# Designing a nanobody against a Marinicauda STAS/SEC14 domain-containing protein

The surface in question, on a STAS/SEC14 domain-containing protein from Marinicauda, is a mostly helical patch bordered by loops and a strand, mixing hydrophobic and polar side chains. Every structure and binding outcome here is computed, and none is measured.

Target sequence: MSGDIKIMYERATGLVVAKVAGRYEQSEAERQWSQIDLVCKANHTRFILFDARERDYDVDPSLAFAGFVRLAERAVGKTIATVHRDTHRDIGMAGMLAGESVWNEVRFFLDEEAARTWLCREARAGNSEPPAAAAYA

Starting nanobody: EVQLVESGGGLVQTGGSLRLSCTASGSIEGFYGMGWYRQVPGTQYELVAGIIGERGIKYEDSVKGRFTISRDNAKNTLYLQMNSLKPEDTGMYYCAGIHSINFYLSWGQGTQVTVSS

The two are predicted to dock like this:
């Protein structure tokens, strides 16, 4: 199994924050992204912070690229900041290319604070804050 | 295994121009997509310009009208013409490509672009 995921909606920022750990596995990753999409829909947001710094990507990113496209297809129309360790630069760059191929806006970061700053800026520039509190009130 | 080598970076004044080159050790006709990525100051990576599968040519919004991506298949080279440069364009620029067979990813070590006021 590809390991744990923690998904939360941050009402103060309007972000869905997903933190993944453990070994990367394609079918589990597809389920995890479907769960992220459901949380986005429930909270009327398209802004995702995806923190994969604890994920083990013991796979060749070139061989996994088609699978990354399938992940991106589960989150079409989203603005996504991914956070990876520097040793996974190849994964981060492959993820950006995969997301752009299906018209997502994806940026890869080595630092969570930078990722959050960018997402909050995008939310202000592109959209008013989503009415997130109504979905769970 | 196709190697990519970037060149053409350097120091330039605001409003200046640079042309980046990405020369491949083999044919670039087999790439599903190729593009220029940049790491801007800090830890952020973004696609600057790409020729990506059925999408065609994509530019990051802040470079549209100023940058032009192109390919020369005979020379196995991808280019990025960068005009009207701004300090915000400062960063490490990487050429990357995905092969259409097994989606093999290639990229180089990057070339630095620094735009001074």
């Amino acid at each position: 199994m590809s390991g744990d995921i923690k998904i939360m909606y941050e009402r103060a920022t309007g972000l869905v924050v997903a933190k993944v750990a453990g070994r990367y596995e394609q079918s589990e990753a597809e389920r995890q992204w479907s769960q992220i999409d459901l949380v986005c829909k429930a909270n009327h947001t398209r802004f995702i912070l995806f923190d994969a710094r604890e994920r083990d990507y013991d796979v060749d990113p070139s061989l996994a690229f088609a699978g990354f496209v399938r992940l991106a297809e589960r989150a079409v129309g989203k603005t996504i900041a991914t956070v990876h360790r520097d040793t996974h630069r190849d994964i981060g760059m492959a993820g950006m290319l995969a997301g752009e191929s299906v018209w997502n806006e994806v940026r890869f970061f080595l630092d969570e604070e930078a990722a959050r700053t960018w997402l909050c800026r995008e939310a202000r520039a592109g959209n008013s804050e989503p009415p997130a509190a109504a979905a769970y009130a | 295994e196709v190697q990519l080598v970037e060149s053409g970076g350097g120091l330039v004044q605001t409003g200046g121009s640079l042309r980046l080159s990405c020369t491949a050790s083999g044919s670039i006709e087999g790439f599903y997509g190729m593009g220029w990525y940049r790491q801007v100051p800090g830890t952020q990576y973004e696609l600057v310009a790409g020729i990506i599968g059925e999408r065609g040519i994509k530019y990051e919004d802040s470079v549209k009208g100023r940058f032009t991506i192109s390919r020369d298949n005979a020379k196995n080279t991808l280019y990025l013409q960068m005009n009207s440069l701004k300090p915000e364009d400062t960063g490490m620029y990487y050429c990357a490509g995905i092969h259409s067979i097994n989606f093999y990813l290639s990229w180089g070590q990057g070339t630095q672009v620094t735009v001074s006021s």

Numbering is sequential along each chain, without an antibody scheme. Residues belong to the nanobody unless marked as the target's. Each variant is built on and compared with the best design so far, called the reference.

## G33Q, I52V and L105F

Each CDR receives one replacement. The starting nanobody has no reliable pose, so its contacts are unknown. Predicted binding becomes much stronger, and this variant becomes the reference.

Q33 hydrogen-bonds to the backbone of target L97, while V52 only grazes the surface. F105 rests against target S62, M93, A94 and L97, with a backbone hydrogen bond to that serine. Its ring plausibly covers this largely hydrophobic patch better than leucine, though no single replacement can take the credit.

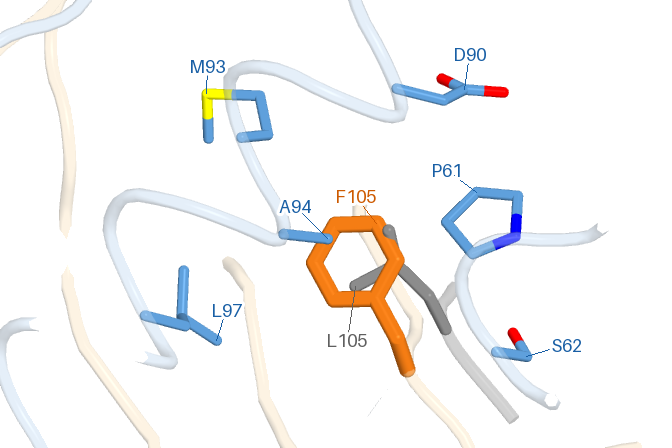
L105F near target M93, A94 and L97, with the old side chain gray, the new one orange and target residues blue. Here and below, any dashes link polar atoms that lie close in one sampled model; the text follows the consensus of the predictions, so the two can differ.

## K58W

K58 in CDR2 lies against target W103. With tryptophan here, the design ranks far lower and loses its reliable pose. The bulky indole may be hard to accommodate, but there are no contacts to confirm that.

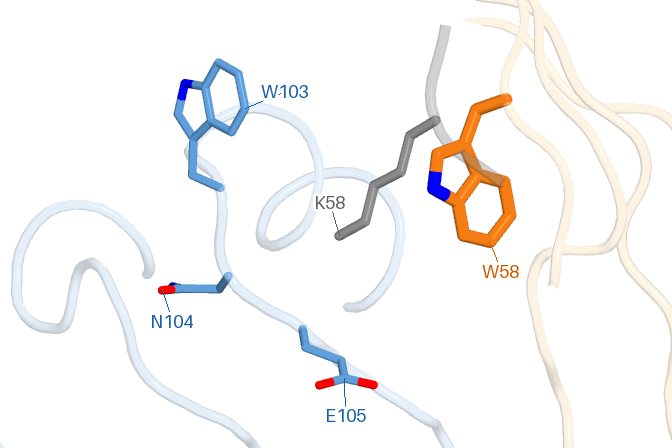
K58W beside target W103, N104 and E105.

## A96Y and F105N

In CDR3, A96 touches target L97, part of the patch under F105. The calculation strongly disfavors this pair and finds no dependable pose. Tyrosine may crowd the interface, asparagine may cover the patch poorly, or both.

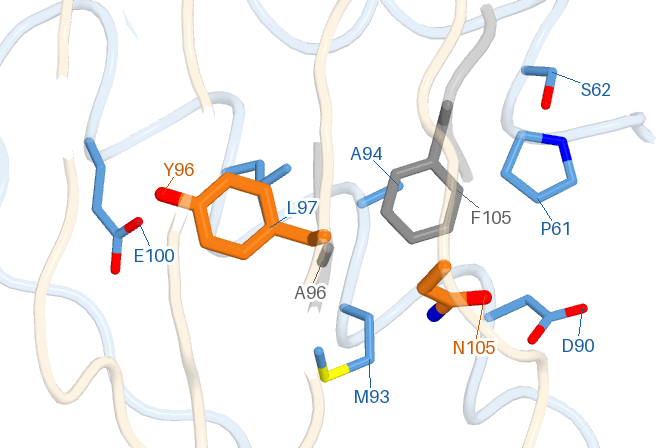
F105N and A96Y laid onto the earlier pose, near target S62, M93, L97 and E100.

## F105T

Threonine replaces the ring that covers target M93, A94 and L97. Predicted binding is much weaker. T105 hydrogen-bonds to the backbone of target P61 and S62 and touches target F65 and L97, but leaves target M93 and A94. Y37 also loses its hydrogen bond to target E100. New polar contacts apparently cannot repay the lost hydrophobic coverage.

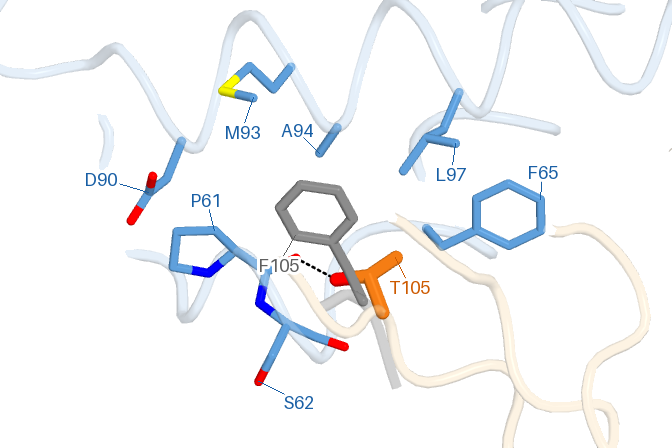
F105T among target P61, S62, F65, M93, A94 and L97.

## V52H, K58P and Y104G

V52 grazes target E100 and S101, K58 meets target W103, and Y104 in CDR3 meets target S62. The ranking is essentially unchanged, so the reference stays. P58 touches target Y136, while H52 and G104 make only glancing contact. None of the three old side chains seems essential.

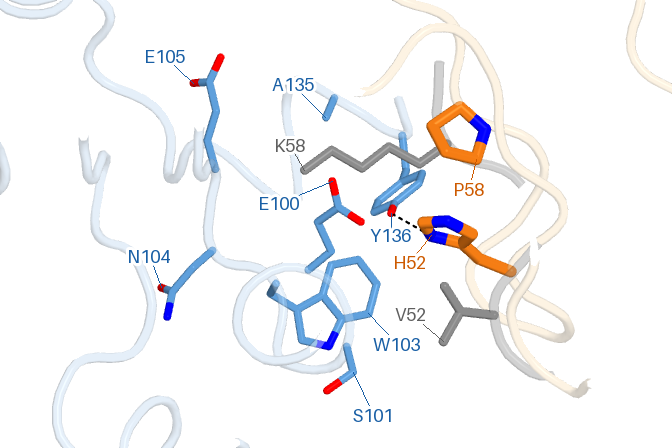
K58P and V52H near target E100, S101, W103 and Y136.

## I98L

I98 in CDR3 sits against target F65 and L97. Its isomer leucine ranks far lower. L98 keeps only the contact with target F65. Since size and hydrophobicity hardly change, the likely issue is shape: leucine branches farther from the backbone.

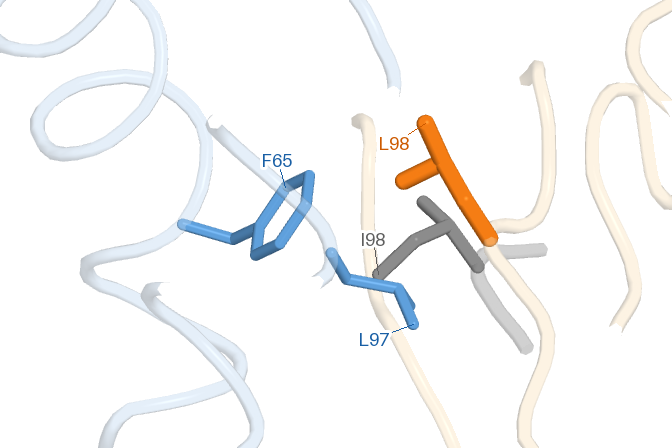
I98L beside target F65 and L97.

## I98H and F105L

Both old residues touch target L97, with I98 also on target F65 and F105 on target M93 and A94. Predicted binding is weaker. H98 retains target F65, while L105 touches target P61, S62, F65 and A94. Neither reaches target M93 or L97, which may contribute, but the two effects cannot be separated.

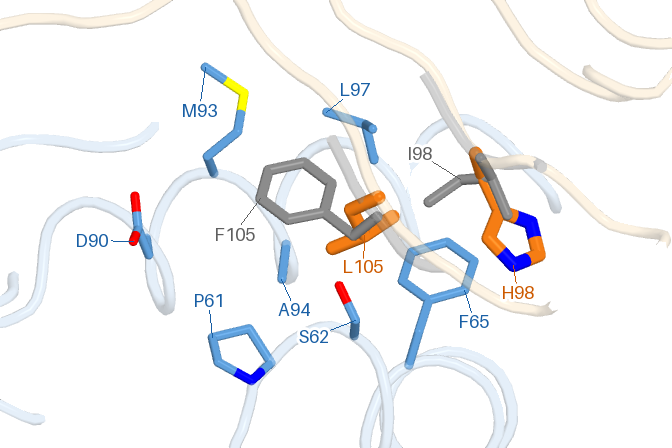
F105L and I98H near target S62, F65, M93 and L97.

## I98V

Valine takes one carbon off the isoleucine that contacts target F65 and L97. The calculation favors it, and I98V joins the reference. V98 touches only target F65, while Y104 gains target L63 and F105 gains a backbone-to-backbone hydrogen bond with target S62.

Leucine also gives up target L97, so that loss cannot explain their difference. Valine keeps isoleucine's beta branch with less bulk, which may let CDR3 settle better.

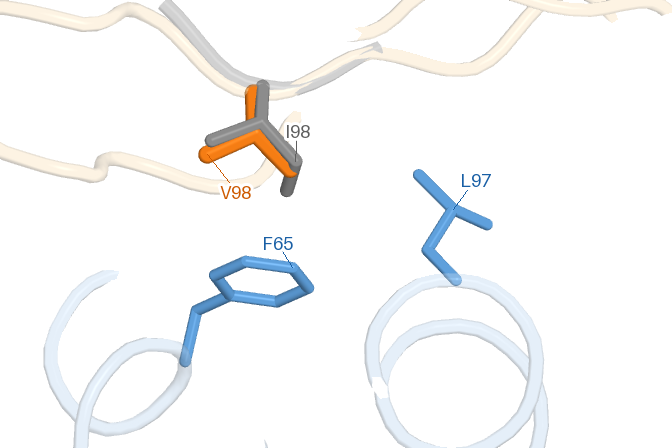
I98V beside target F65 and L97.

## Y104R

Y104 now leans on target L63. Arginine leaves predicted binding about the same and is not kept. It preserves that contact and hydrogen-bonds to target S62, while F105 loses one bond to the same serine, possibly an even trade.

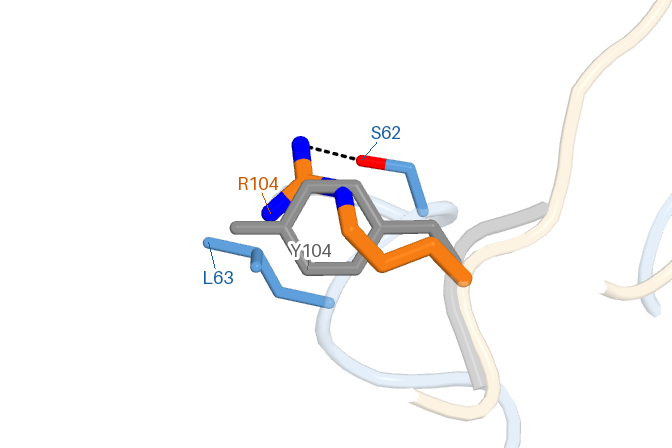
Y104R beside target S62 and L63.

## F105H

Histidine replaces the phenyl ring lying on target F65, M93, A94 and L97. This variant is strongly disfavored. H105 touches target P61, S62, A94 and L97 but misses target F65 and M93. A smaller, polar ring seems a poor match for this greasy surface.

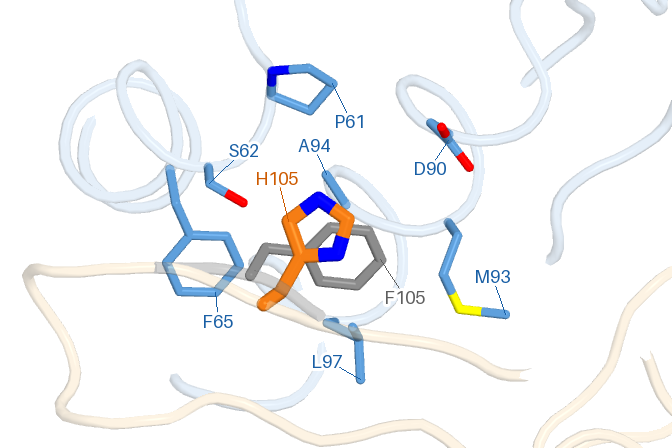
F105H among target S62, F65, M93, A94 and L97.

## K58W, F103I and F105Y

K58 brushes target N104, F103 in CDR3 covers target F65 and A66, and F105 occupies the hydrophobic patch. The combination ranks far lower, with no trustworthy pose. K58W, already costly alone, could be enough to explain this, so the cost of tyrosine's hydroxyl remains unknown.

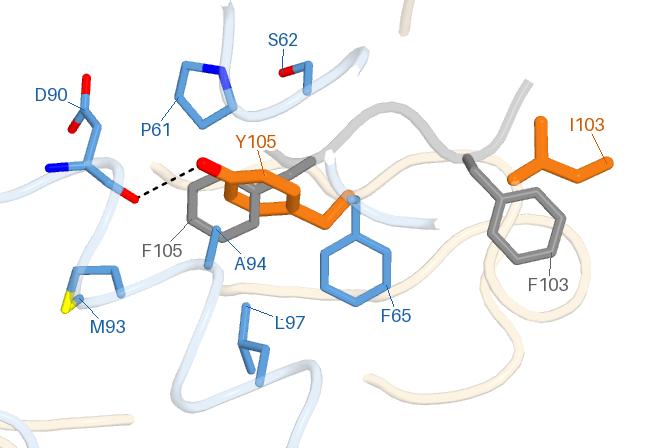
F105Y and F103I near target S62, F65, M93 and L97.

## Y59H and F103M

Y59 in CDR2 has no consistent target contact, whereas F103 touches target F65 and A66. Predicted binding holds level, and the reference stands. H59 stays clear of the target and M103 keeps both partners, suggesting that position 103 needs no ring.

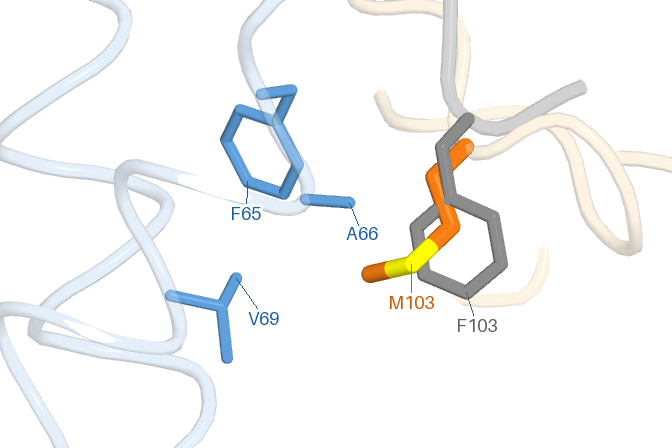
F103M beside target F65, A66 and V69.

## R55V

R55 in CDR2 hydrogen-bonds to the backbone of target S101 and lies on target W103. Valine ranks about equally and is not adopted. It makes no lasting contact, so arginine's interactions probably add little.

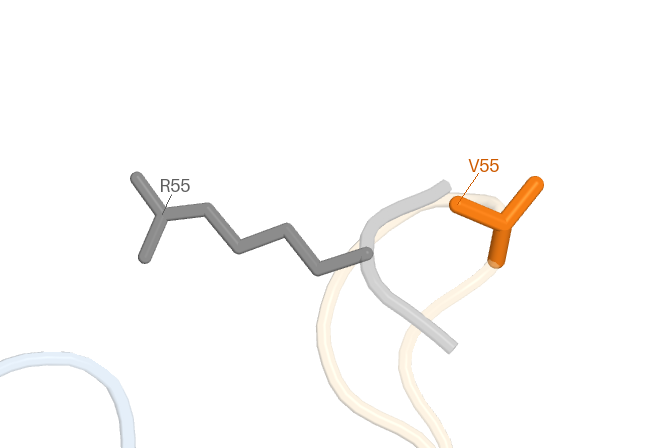
R55V with the old binder laid onto the new pose and no target residue close enough to draw.

## R55T and Y104D

These replacements remove the same arginine and the tyrosine on target L63. The calculation shows no real preference, leaving the reference in place. T55 is off the target, D104 skims target S62, and F105 loses its backbone hydrogen bonds to that serine. Those bonds appear less important than the ring's packing.

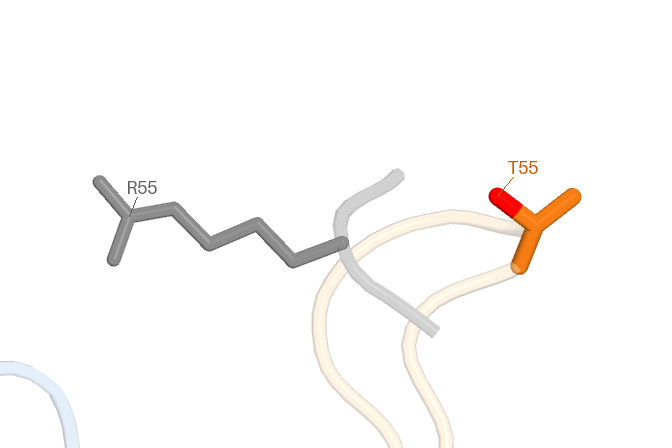
R55T with the old binder laid onto the new pose and no target residue within drawing range.

## V52K and F103N

V52 just reaches target S101, and F103 rests on target F65 and A66. Predicted binding is stronger, and both replacements enter the reference. K52 hydrogen-bonds to the backbone of target S101 as R55 lets go of it, and N103 keeps only target A66. Lysine's reach and polar tip may help, but neither replacement is tested alone.

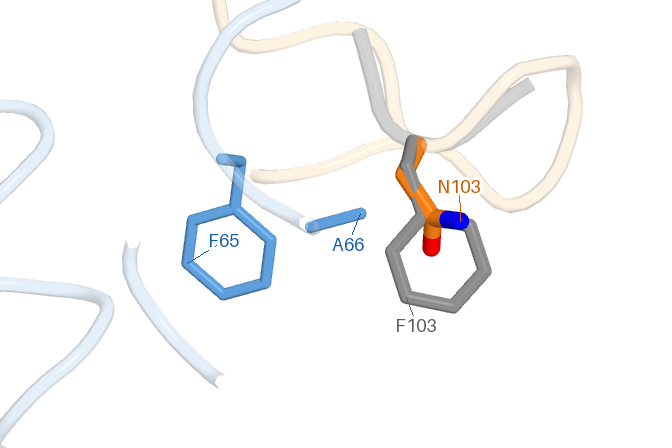
F103N beside target F65 and A66.

## V98F, N103I and F105W

V98 touches target F65, N103 touches target A66, and F105 covers the patch around target M93. The variant ranks far lower. F98 retains its partner, I103 loosens, and W105 spreads across the patch to target P61 and F65. However, Y37 loses target E100 and A96 loses target L97. The larger rings may push neighbors out of position.

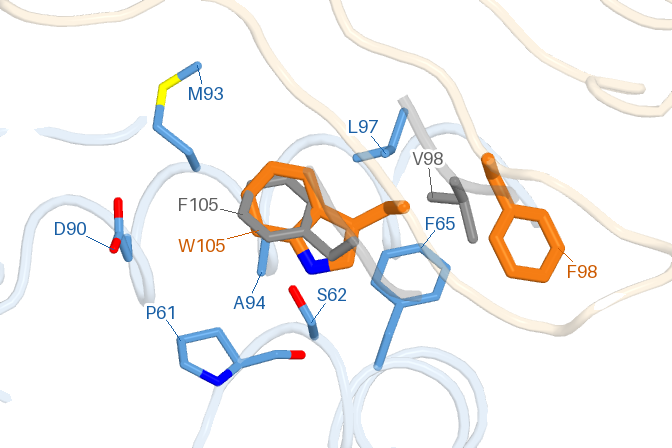
F105W and V98F near target P61, F65, M93 and L97.

## K58Y, Y104G and F105N

K58 grazes target N104, Y104 contacts target S62 and L63, and F105 spans target S62, M93, A94 and L97. Predicted binding is far weaker. Y58 and G104 make little or no contact, N105 meets only target F65 and L97, and Y37 loses target E100. Losing the phenyl ring is the likeliest cause, given the single replacements at 105.

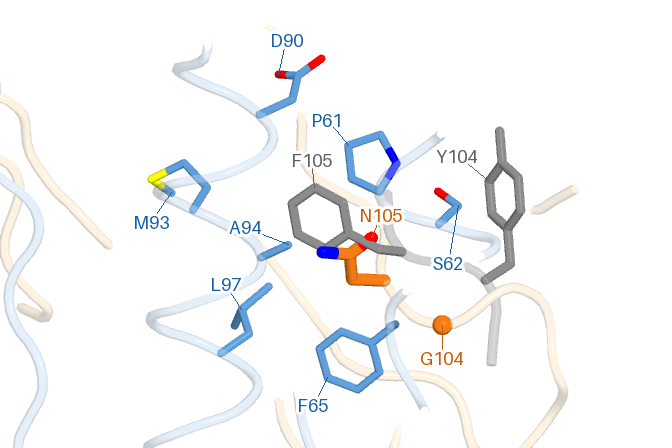
F105N and Y104G near target S62, F65, M93 and L97.

## K52T, A96Q and N102L

K52 bonds to the backbone of target S101, A96 sits against target L97, and N102 in CDR3 has no regular partner. The calculation strongly disfavors the set and cannot place it reliably. Crowding at 96 is plausible, as with A96Y, but neither replacement there is isolated.

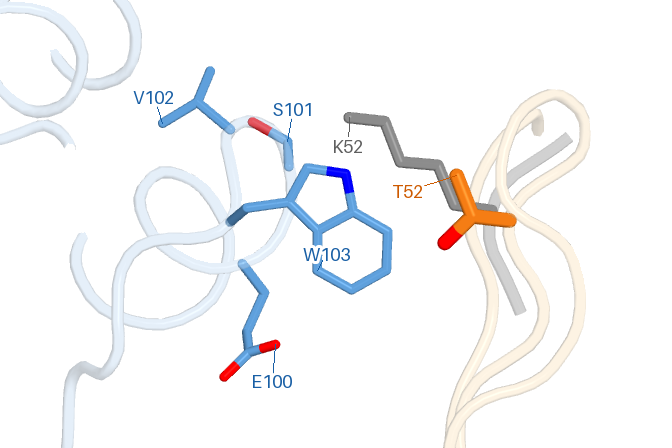
K52T near target E100, S101, V102 and W103.

## The resulting design

The best design carries G33Q, I52K, I98V, F103N and L105F relative to the start. It ranks far higher than the starting nanobody, and its interface is confidently predicted.

Final sequence: EVQLVESGGGLVQTGGSLRLSCTASGSIEGFYQMGWYRQVPGTQYELVAGIKGERGIKYEDSVKGRFTISRDNAKNTLYLQMNSLKPEDTGMYYCAGVHSINNYFSWGQGTQVTVSS

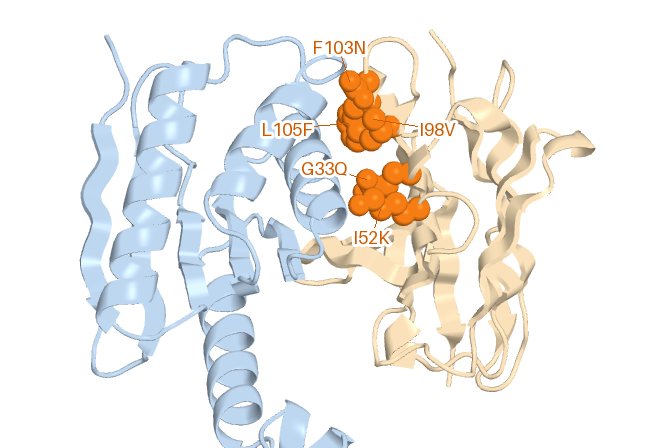
The final complex, with the target pale blue, the binder pale orange and side chains that differ from the start as orange spheres.

## What this target wants

The predictions favor closely fitted hydrophobic contacts from CDR3: phenylalanine at 105 over target M93, A94 and L97, a small beta-branched valine at 98 against target F65, and probably alanine at 96. Nearby, polar Q33 and K52 hydrogen-bond to the target's backbone, though their individual value is untested.

The unvaried framework also carries much of the modelled interface. Aromatic Y37, Y45 and W107 surround target M93, T43 and Y45 pair with the backbone of target L110 and F108, and acidic E46 and E60 form salt bridges with target R107.

Positions 55, 59, 103 and 104 tolerate change. The predictions argue against smaller polar residues at 105, leucine at 98 and tryptophan at 58, and, less certainly, against extra bulk at 96, 98 or 105.